Mutations in a nanobody designed against the molybdopterin synthase sulfur carrier subunit

A loop methionine, set between an asparagine and a glutamate, distinguishes the site examined here on the bacterial molybdopterin synthase sulfur carrier subunit. The binder is a 122-residue nanobody. All structures and binding effects described are computed, and none has been measured.

Target sequence: MITVHIKLFALGRELIGTGELDWNCPEGTTVETLLKQLKNEYPRFAELTSFLTAVNMEYVEPNTALKDGDEVAIIPPVSGG

Starting binder sequence: EVQLQASGGGFVQPGGSLRLSCAASGSTDGLLGMGWFRQAPGKEREFVSAISLFGGGRSYYADSVKGRFTISRDNSKNTVYLQMNSLRAEDTATYYCAPAVGRYGEPQGDYWGQGTQVTVSS

Structure prediction before any mutation:
């Protein structure tokens, strides 16, 4: 099992109810799998249909494998005011 | 919209030290990280250092400053510091702080603020 740190912004933060979240998952979990796990635990998270993912402050592809202590950010598109 | 203001620059001899501060006006909850960038006259702005604002607070450095500069965050304030040691003439630049994503950072909007001047000279 690994633990990753998740940061959420804007709509993602509202849908999950917090801006930061520690997540335990199996070794070898990818970003894509993490996102599926989040949707399973927080069904409204599926309402967030567009976003970028960064791991350790680098934008990544969904098949990127996660490591213990990774910092994962889910960044929805910015709306103009 | 958060605004970031750099301060703490000055004049120092080679081998000297300075500590820069980057203060946020407003909440940083919308930021992934905060970073330092610098620009010397006639050169392009370049990345110096960044720190994430969540999780373990990982720090990132450009190769040219690694081992000499240390970025840190004040837990009680929306403030990030850059401790610059063993300063060299080539570190002379205006230093800016800005929101950072990845090692290259993308500031919100086109405005970088006024920055703070660091001059390393005999």
């Amino acid at each position: 099992m690994i633990t990753v740190h998740i940061k959420l912004f804007a709509l993602g933060r509202e849908l999950i109810g917090t801006g930061e979240l520690d997540w335990n998952c199996p070794e070898g979990t990818t970003v894509e799998t993490l996102l599926k796990q989040l949707k399973n635990e927080y069904p409204r998270f599926a309402e967030l249909t567009s976003f970028l993912t960064a791991v350790n402050m680098e934008y990544v592809e969904p098949n990127t494998a996660l490591k213990d202590g990774d910092e994962v950010a889910i960044i929805p598109p910015v709306s103009g005011g | 919209e958060v605004q970031l203001q750099a301060s703490g620059g000055g004049f120092v001899q080679p081998g000297g030290s300075l500590r820069l501060s980057c203060a946020a006006s407003g909440s940083t909850d919308g930021l992934l990280g905060m970073g330092w960038f610098r620009q010397a006259p006639g050169k392009e702005r370049e990345f110096v250092s960044a720190i994430s604002l969540f999780g373990g607070g990982r720090s990132y450095y450009a190769d040219s400053v690694k081992g000499r500069f240390t970025i840190s965050r004040d837990n009680s304030k929306n403030t990030v510091y850059l401790q610059m040691n063993s300063l060299r003439a080539e570190d002379t630049a205006t230093y800016y702080c800005a929101p950072a994503v990845g090692r290259y950072g993308e500031p919100q909007g086109d405005y970088w603020g006024q920055g703070t001047q660091v001059t390393v000279s005999s």

Numbering runs sequentially along each chain and follows no antibody scheme. Mutations are always in the binder, and each trial is compared with the working design, the best one up to that point.

Trial 1 models Gly57Tyr/Arg58Tyr in CDR2. The starting design cannot be placed reliably on the target, so the original residues have no assignable contacts. The pair appears to impair predicted binding and is dropped. The variant's placement is also uncertain, leaving the result unexplained.

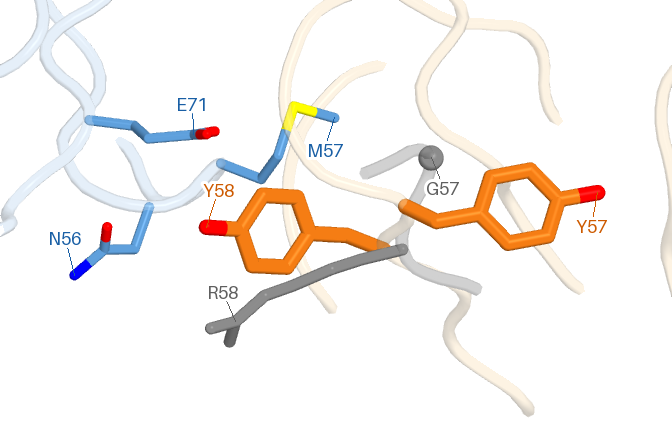
Gly57Tyr/Arg58Tyr near target Asn56, Met57 and Glu71, with the old binder laid onto the new pose, old side chains in gray, new ones in orange and target residues in blue. In every panel, a dashed line is a polar contact in that particular model; the text counts only contacts that most of the models share.

Trial 2 introduces Leu32Asp/Ala100Thr, replacing nonpolar residues of unknown contacts in CDR1 and CDR3. Predicted binding strength seems lower than for the working design, which stays. Burying a charge at position 32 could be costly, but there is no dependable pose to test that idea.

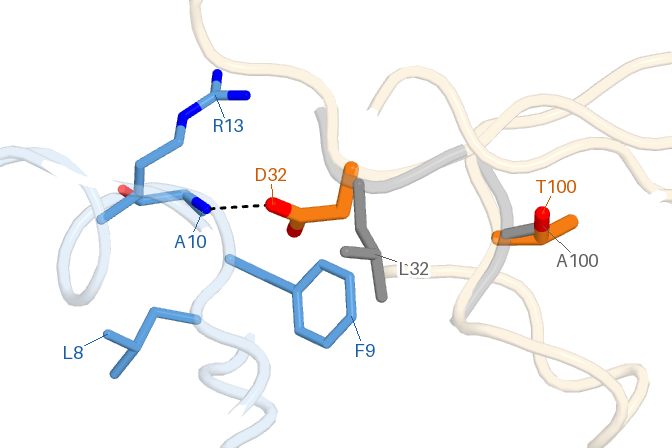
Leu32Asp/Ala100Thr near target Leu8, Phe9, Ala10 and Arg13, with the old binder laid onto the new pose.

Trial 3 alters CDR1 with Asp29Ser/Gly30Ser/Met34Val, again at residues with no established partners. The computed verdict is unfavorable, and the mutations are discarded. The binder's position remains unresolved, so contacts offer no explanation.

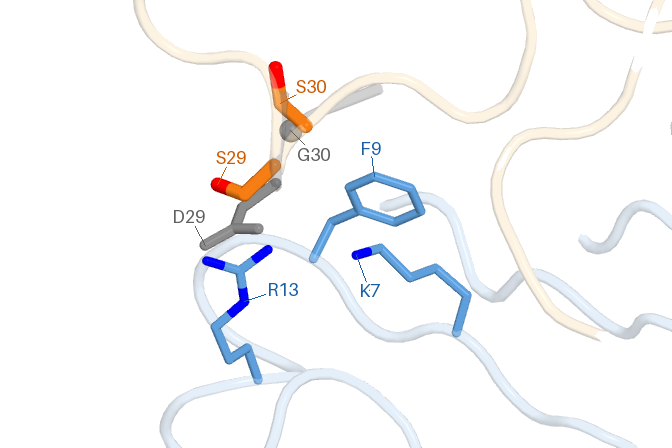
Asp29Ser/Gly30Ser with target Lys7, Phe9 and Arg13.

Trial 4 evaluates Leu32Ile/Gly102Ser in CDR1 and CDR3 of the same unplaced design. The pair does little to help or hurt predicted binding and is not kept. This variant does have a defined pose: Ile32 rests against target Phe9, Ala73 and Ile75, while Ser102 grazes target Met57. That hydrophobic patch plausibly suits an aliphatic side chain.

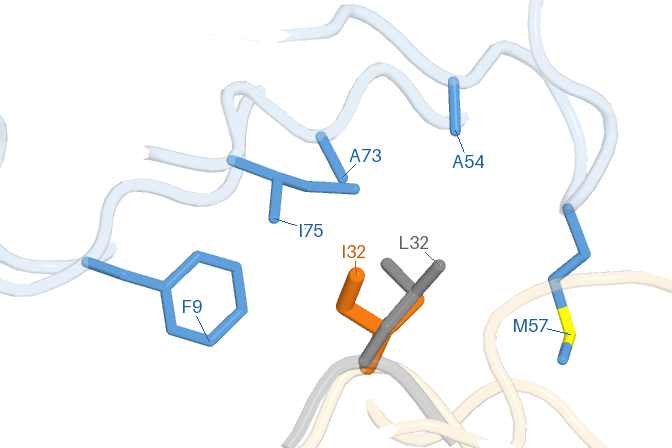
Leu32Ile with target Phe9, Ala54, Met57, Ala73 and Ile75.

Trial 5 rewrites a stretch of CDR3 with undefined contacts through Ala100Val/Val101Arg/Gly102Asn. The modeled grip on the target is far tighter than before, and this becomes the working design. Val100 and Asn102 only brush target Met57, as Arg101 does target Tyr59. Such light contact hardly explains the gain, which may instead reflect a change in loop shape. No single mutation can be credited.

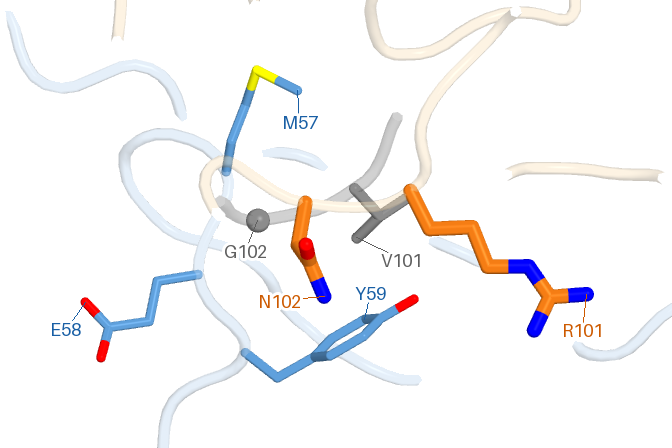
Val101Arg/Gly102Asn with target Met57, Glu58 and Tyr59.

Trial 6 makes Asp29Phe/Arg101Asn. The backbone of Asp29 hydrogen-bonds to target Lys7, and Arg101 lies at the edge of target Tyr59. The variant is predicted to be a poorer binder and is set aside. Phe29 keeps the backbone bond and adds packing against target Arg13 and Gly19, while Asn101 skims target Met57. The added packing may not make up for removing a negative charge near the target's lysine and arginine, although position 101 could also be responsible.

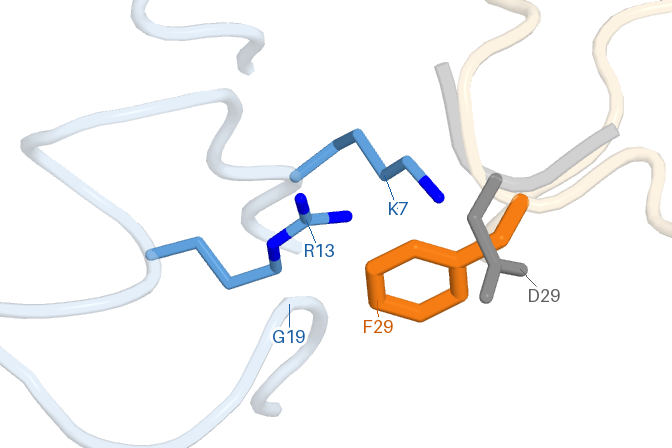
Asp29Phe with target Lys7, Arg13 and Gly19.

Trial 7 models Gly30Ser/Leu31Phe in CDR1, where Gly30 lightly contacts target Phe9 and Leu31 just reaches target Lys7 and Phe9. The pair appears to enhance predicted binding and is carried forward. Both new residues make only glancing contact with target Phe9, so the interface does not reveal why.

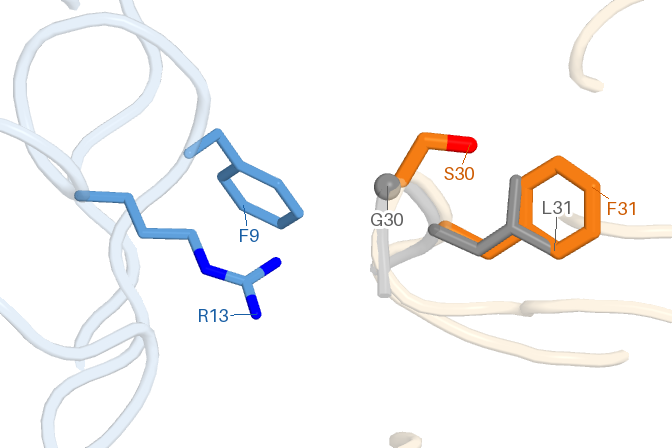
Gly30Ser/Leu31Phe with target Phe9 and Arg13.

Trial 8 introduces Phe31Ser/Arg103Trp. Phe31 grazes target Phe9, whereas Arg103 in CDR3 lies against target Met57 and Glu58, forming a backbone-to-backbone hydrogen bond with the former and a salt bridge with the latter. Predicted binding strength seems far lower than for the working design, which is retained. The variant can no longer be placed reliably. Loss of the salt bridge is a likely contributor, since tryptophan is bulky and uncharged, but its effect is not isolated.

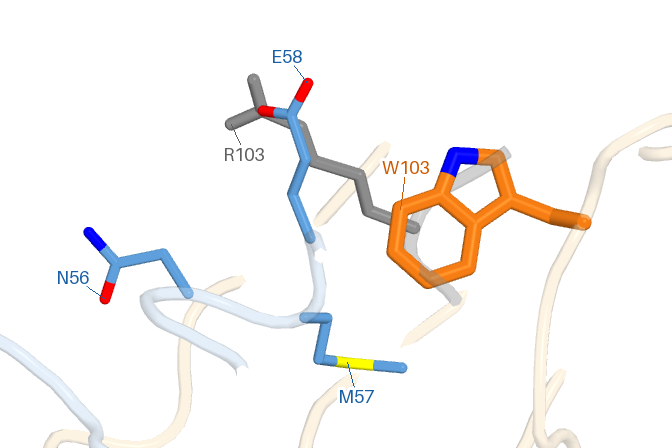
Arg103Trp near target Asn56, Met57 and Glu58, with the variant laid onto the earlier design's pose.

Trial 9 makes Asp29Gly/Val100Ile. Asp29 at this stage forms a salt bridge with target Arg13 as well as its backbone bond to target Lys7, and Val100 brushes target Met57. The computed verdict is strongly unfavorable, and neither mutation is kept. Gly29 preserves only the backbone bond, and Ile100 presses more closely on the methionine. Elsewhere, binder Phe54 loses its packing with target Ile6, and binder Arg103 its packing with target Glu58. The missing charge, or a shift forced by the larger isoleucine, may unsettle the wider interface.

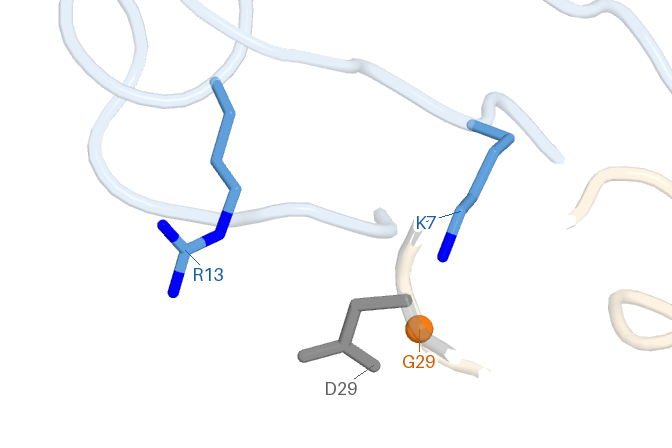
Asp29Gly with target Lys7 and Arg13.

Trial 10 evaluates Leu32Phe/Leu53Phe/Tyr104Leu, spanning all three CDRs. Leu32 sits against target Phe9 and Met57, Leu53 just reaches target Glu20, and Tyr104 both contacts and hydrogen-bonds to target Glu58. The combination hurts predicted binding severely and is dropped. No dependable pose remains. Leucine cannot supply the tyrosine's hydroxyl, and phenylalanine may crowd position 32, but these effects cannot be separated.

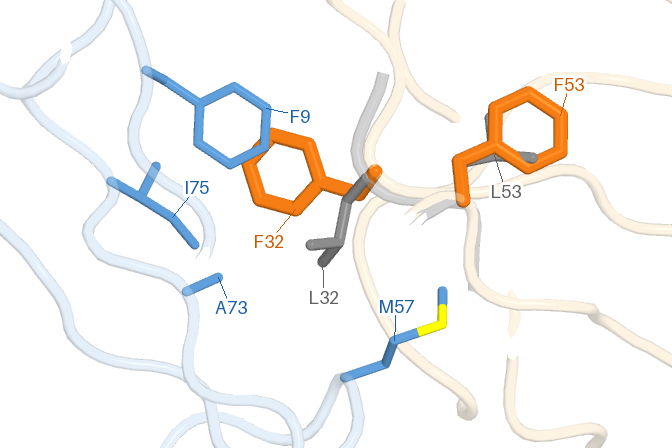
Leu32Phe/Leu53Phe with target Phe9, Met57, Ala73 and Ile75.

Trial 11 introduces Ser30Asn/Arg58His. Ser30 skims target Phe9. Arg58 in CDR2 lies along target Asn56 and Glu71, hydrogen-bonds to both (to the glutamate through its backbone), and forms a salt bridge with target Asp70. The modeled grip is tighter than before, and both mutations join the working design. His58 keeps those hydrogen bonds and the glutamate packing, and trades the salt bridge for a bond to the backbone of target Gly69. Asn30 hydrogen-bonds to target Arg13, which loses its salt bridge with binder Asp29. Together, the new hydrogen bonds may outweigh the lost charge pairs.

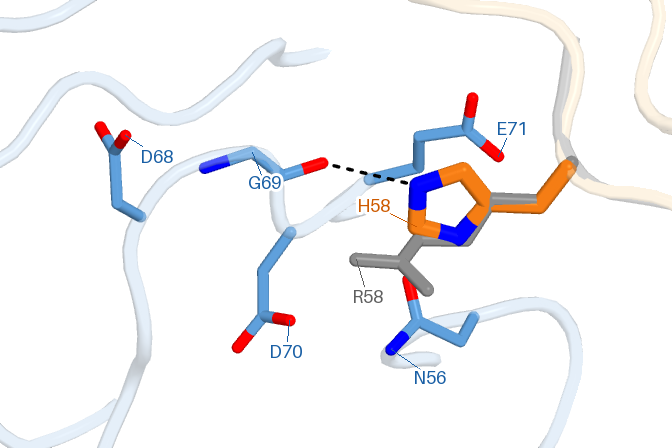
Arg58His with target Asn56, Asp68, Gly69, Asp70 and Glu71.

Trial 12 makes Gly56Pro/Asn102Asp. The backbone of Gly56 hydrogen-bonds to target Glu71, and Asn102 grazes target Met57. The variant is predicted to be an improved binder and becomes the working design. Pro56, which has no backbone NH, gives up that bond and nestles against target His5 and Glu71, while Asp102 stays peripheral. Binder Phe54 gains packing with target Ala73, and the backbone of binder Arg101 bonds to target Tyr59, although binder Asn30 loses its bond to target Arg13. Proline may help by stiffening the CDR2 turn and adding nonpolar contact, but the aspartate could share the credit.

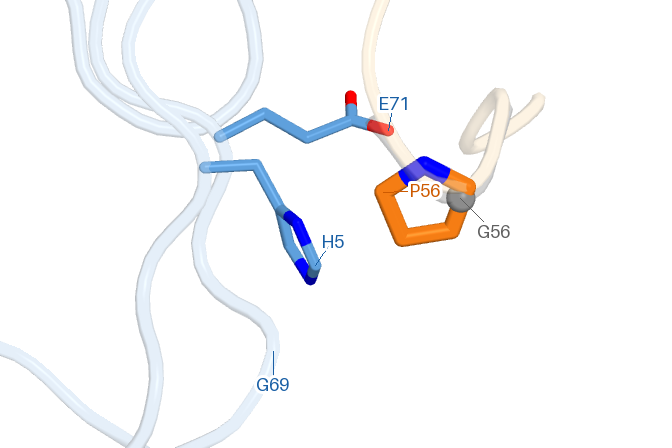
Gly56Pro with target His5, Gly69 and Glu71.

Trial 13 models Ser52Asn/Tyr104Ser. Ser52 touches target Met57 and hydrogen-bonds to target Glu71, while Tyr104 rests on and bonds to target Glu58. The pair appears to impair predicted binding and is discarded. Asn52 retains the serine's interactions and adds packing with target Glu71, but Ser104 makes no lasting contact, and binder Leu32 comes away from target Phe9. The simplest reading is that serine is too short to do the tyrosine's job, though the larger residue at 52 may contribute.

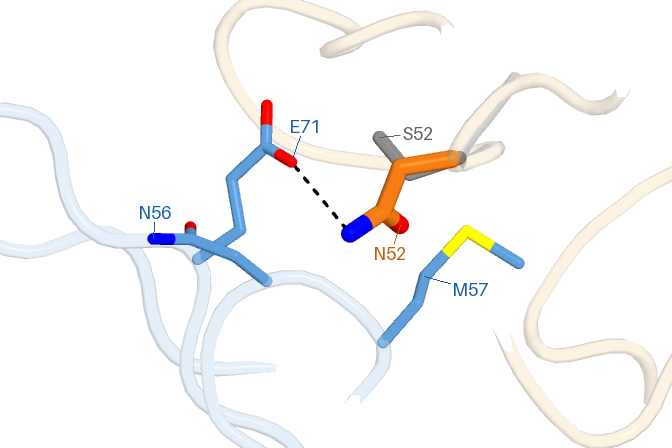
Ser52Asn with target Asn56, Met57 and Glu71.

Trial 14 introduces Ile51His/Phe54Gln in CDR2. Ile51 only brushes target Met57, whereas Phe54 lies across the target's strands, against His5, Ile6, Lys7, Glu20, Glu71, Val72 and Ala73. Predicted binding strength seems far lower than for the working design, which stands. His51 remains marginal, and Gln54 packs only with target Lys7 and Glu71. The backbone bonds from binder His58 to target Glu71 and from binder Arg101 to target Tyr59 also disappear. A flexible polar side chain probably cannot replace the broad ring as an anchor.

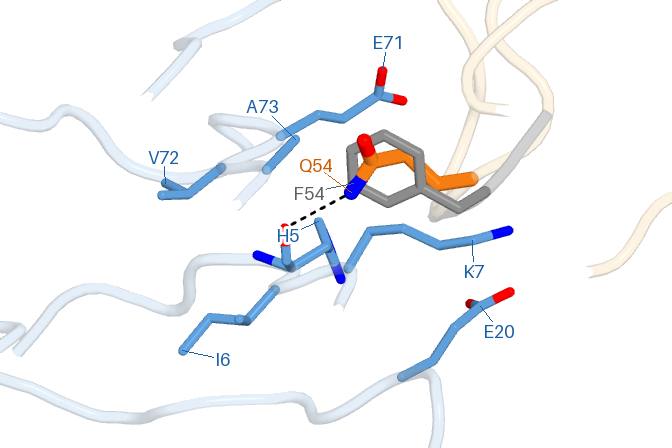
Phe54Gln with target His5, Ile6, Lys7, Glu20, Glu71, Val72 and Ala73.

Trial 15 makes Pro56Ser/Asp102Asn, where Pro56 sits against target His5 and Glu71 and Asp102 skims target Met57. The computed verdict is unfavorable, and the pair is not kept. Ser56 restores the backbone bond to target Glu71, and Asn102 remains peripheral. The contacts of binder Phe54 with target Ala73 and binder Arg101 with target Tyr59 are lost. This largely reverses trial 12, suggesting that the restored bond is worth less than the fit obtained with proline and aspartate.

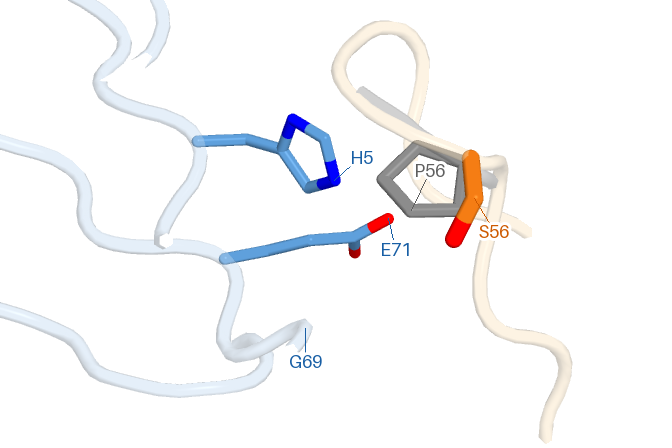
Pro56Ser with target His5, Gly69 and Glu71.

Trial 16 evaluates Asn30Gly/Pro56Ala. Asn30 lightly contacts target Phe9 and Arg13, and Pro56 rests on target His5 and Glu71. The pair hurts predicted binding and is dropped. Ala56 exchanges that packing for the backbone bond to the glutamate, and binder Asp29 loses a backbone bond to target Arg13. A preference for proline would fit the results with glycine, serine and alanine at 56, although each comparison includes another mutation.

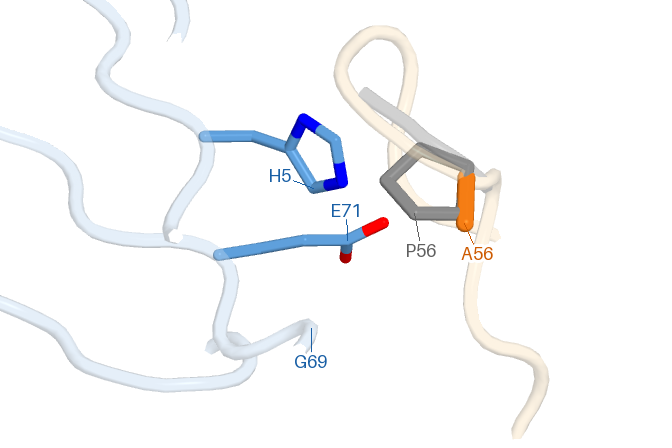
Pro56Ala with target His5, Gly69 and Glu71.

Trial 17 introduces Leu32Ile/Ser52Tyr. Both original residues lie against target Met57, with Leu32 also touching target Phe9 and Ser52 bonding to target Glu71. The modeled grip is far looser than before, and the working design is unchanged. The variant has no reliable placement. Since isoleucine at 32 is tolerated in trial 4, albeit in a different background, the likelier cause is a tyrosine too large for the serine's space.

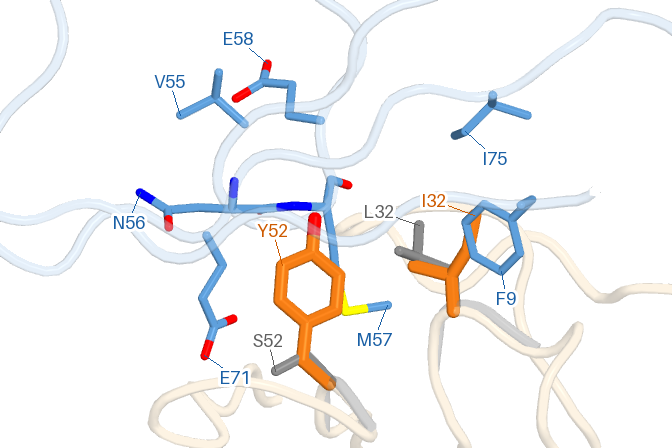
Leu32Ile/Ser52Tyr near target Phe9, Val55, Asn56, Met57, Glu58, Glu71 and Ile75, with the variant laid onto the earlier design's pose.

Trial 18 makes His58Arg/Asp102Gly. His58 hydrogen-bonds to target Asn56, Gly69 and Glu71 and leans on that glutamate, while Asp102 grazes target Met57. The variant is predicted to be a severely compromised binder and is set aside. Arg58 regains the salt bridge with target Asp70 and packing with target Asn56 but loses the bond to target Gly69, and Gly102 stays marginal. This agrees with trial 11 in suggesting a preference for histidine. The contacts scarcely explain so large a drop, and glycine may also loosen CDR3.

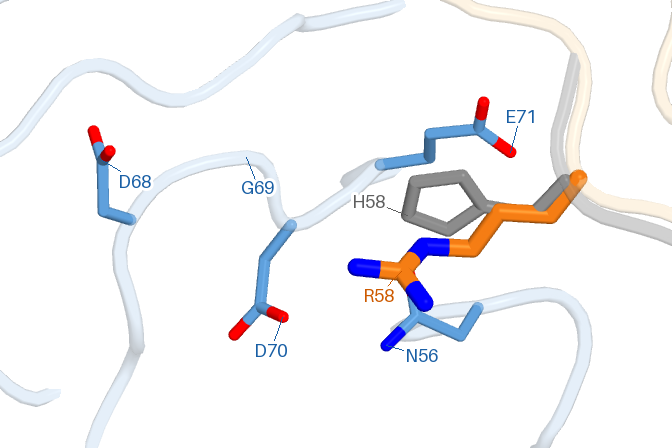
His58Arg with target Asn56, Asp68, Gly69, Asp70 and Glu71.

The best design overall is that of trial 12, which differs from the start by Gly30Asn/Leu31Phe/Gly56Pro/Arg58His/Ala100Val/Val101Arg/Gly102Asp. It is predicted to bind far better than the starting design, and its interface is modeled with confidence.

Final binder sequence: EVQLQASGGGFVQPGGSLRLSCAASGSTDNFLGMGWFRQAPGKEREFVSAISLFGPGHSYYADSVKGRFTISRDNSKNTVYLQMNSLRAEDTATYYCAPVRDRYGEPQGDYWGQGTQVTVSS

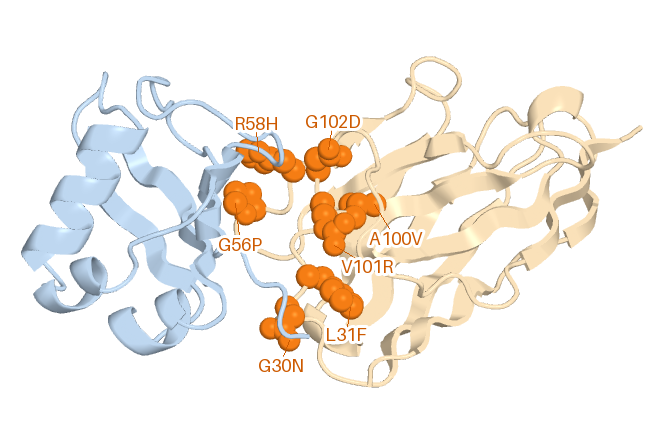
The whole final complex, with the target in pale blue, the binder in pale orange and side chains that differ from the start as orange spheres.

The predictions favor a binder that covers the target's strands with CDR2 and surrounds the loop bearing target Met57. In CDR2, that means a broad aromatic ring at 54, a small hydrogen-bonding residue at 52 facing target Glu71, proline at 56 against target His5, and histidine at 58 reaching target Asn56 and Gly69. The backbone of binder Gly57 also bonds to target Glu71, and the binder's framework Tyr60 engages target Asn56 and Met57. In CDR1, the favored residues are aspartate at 29 near target Lys7 and Arg13, and a medium-sized aliphatic residue at 32 against target Phe9. In CDR3, they are arginine at 103 and tyrosine at 104, both holding target Glu58, preceded by valine, arginine and aspartate at 100 to 102, a stretch that appears to matter despite its light side-chain contact.

The predictions argue against bulky rings at binder positions 32, 52 and 103, a flexible polar residue at 54, glycine at 29 or 102, and side chains at 104 that cannot bond to the target's glutamate. Because every trial combines mutations, each of these single-position preferences remains an inference.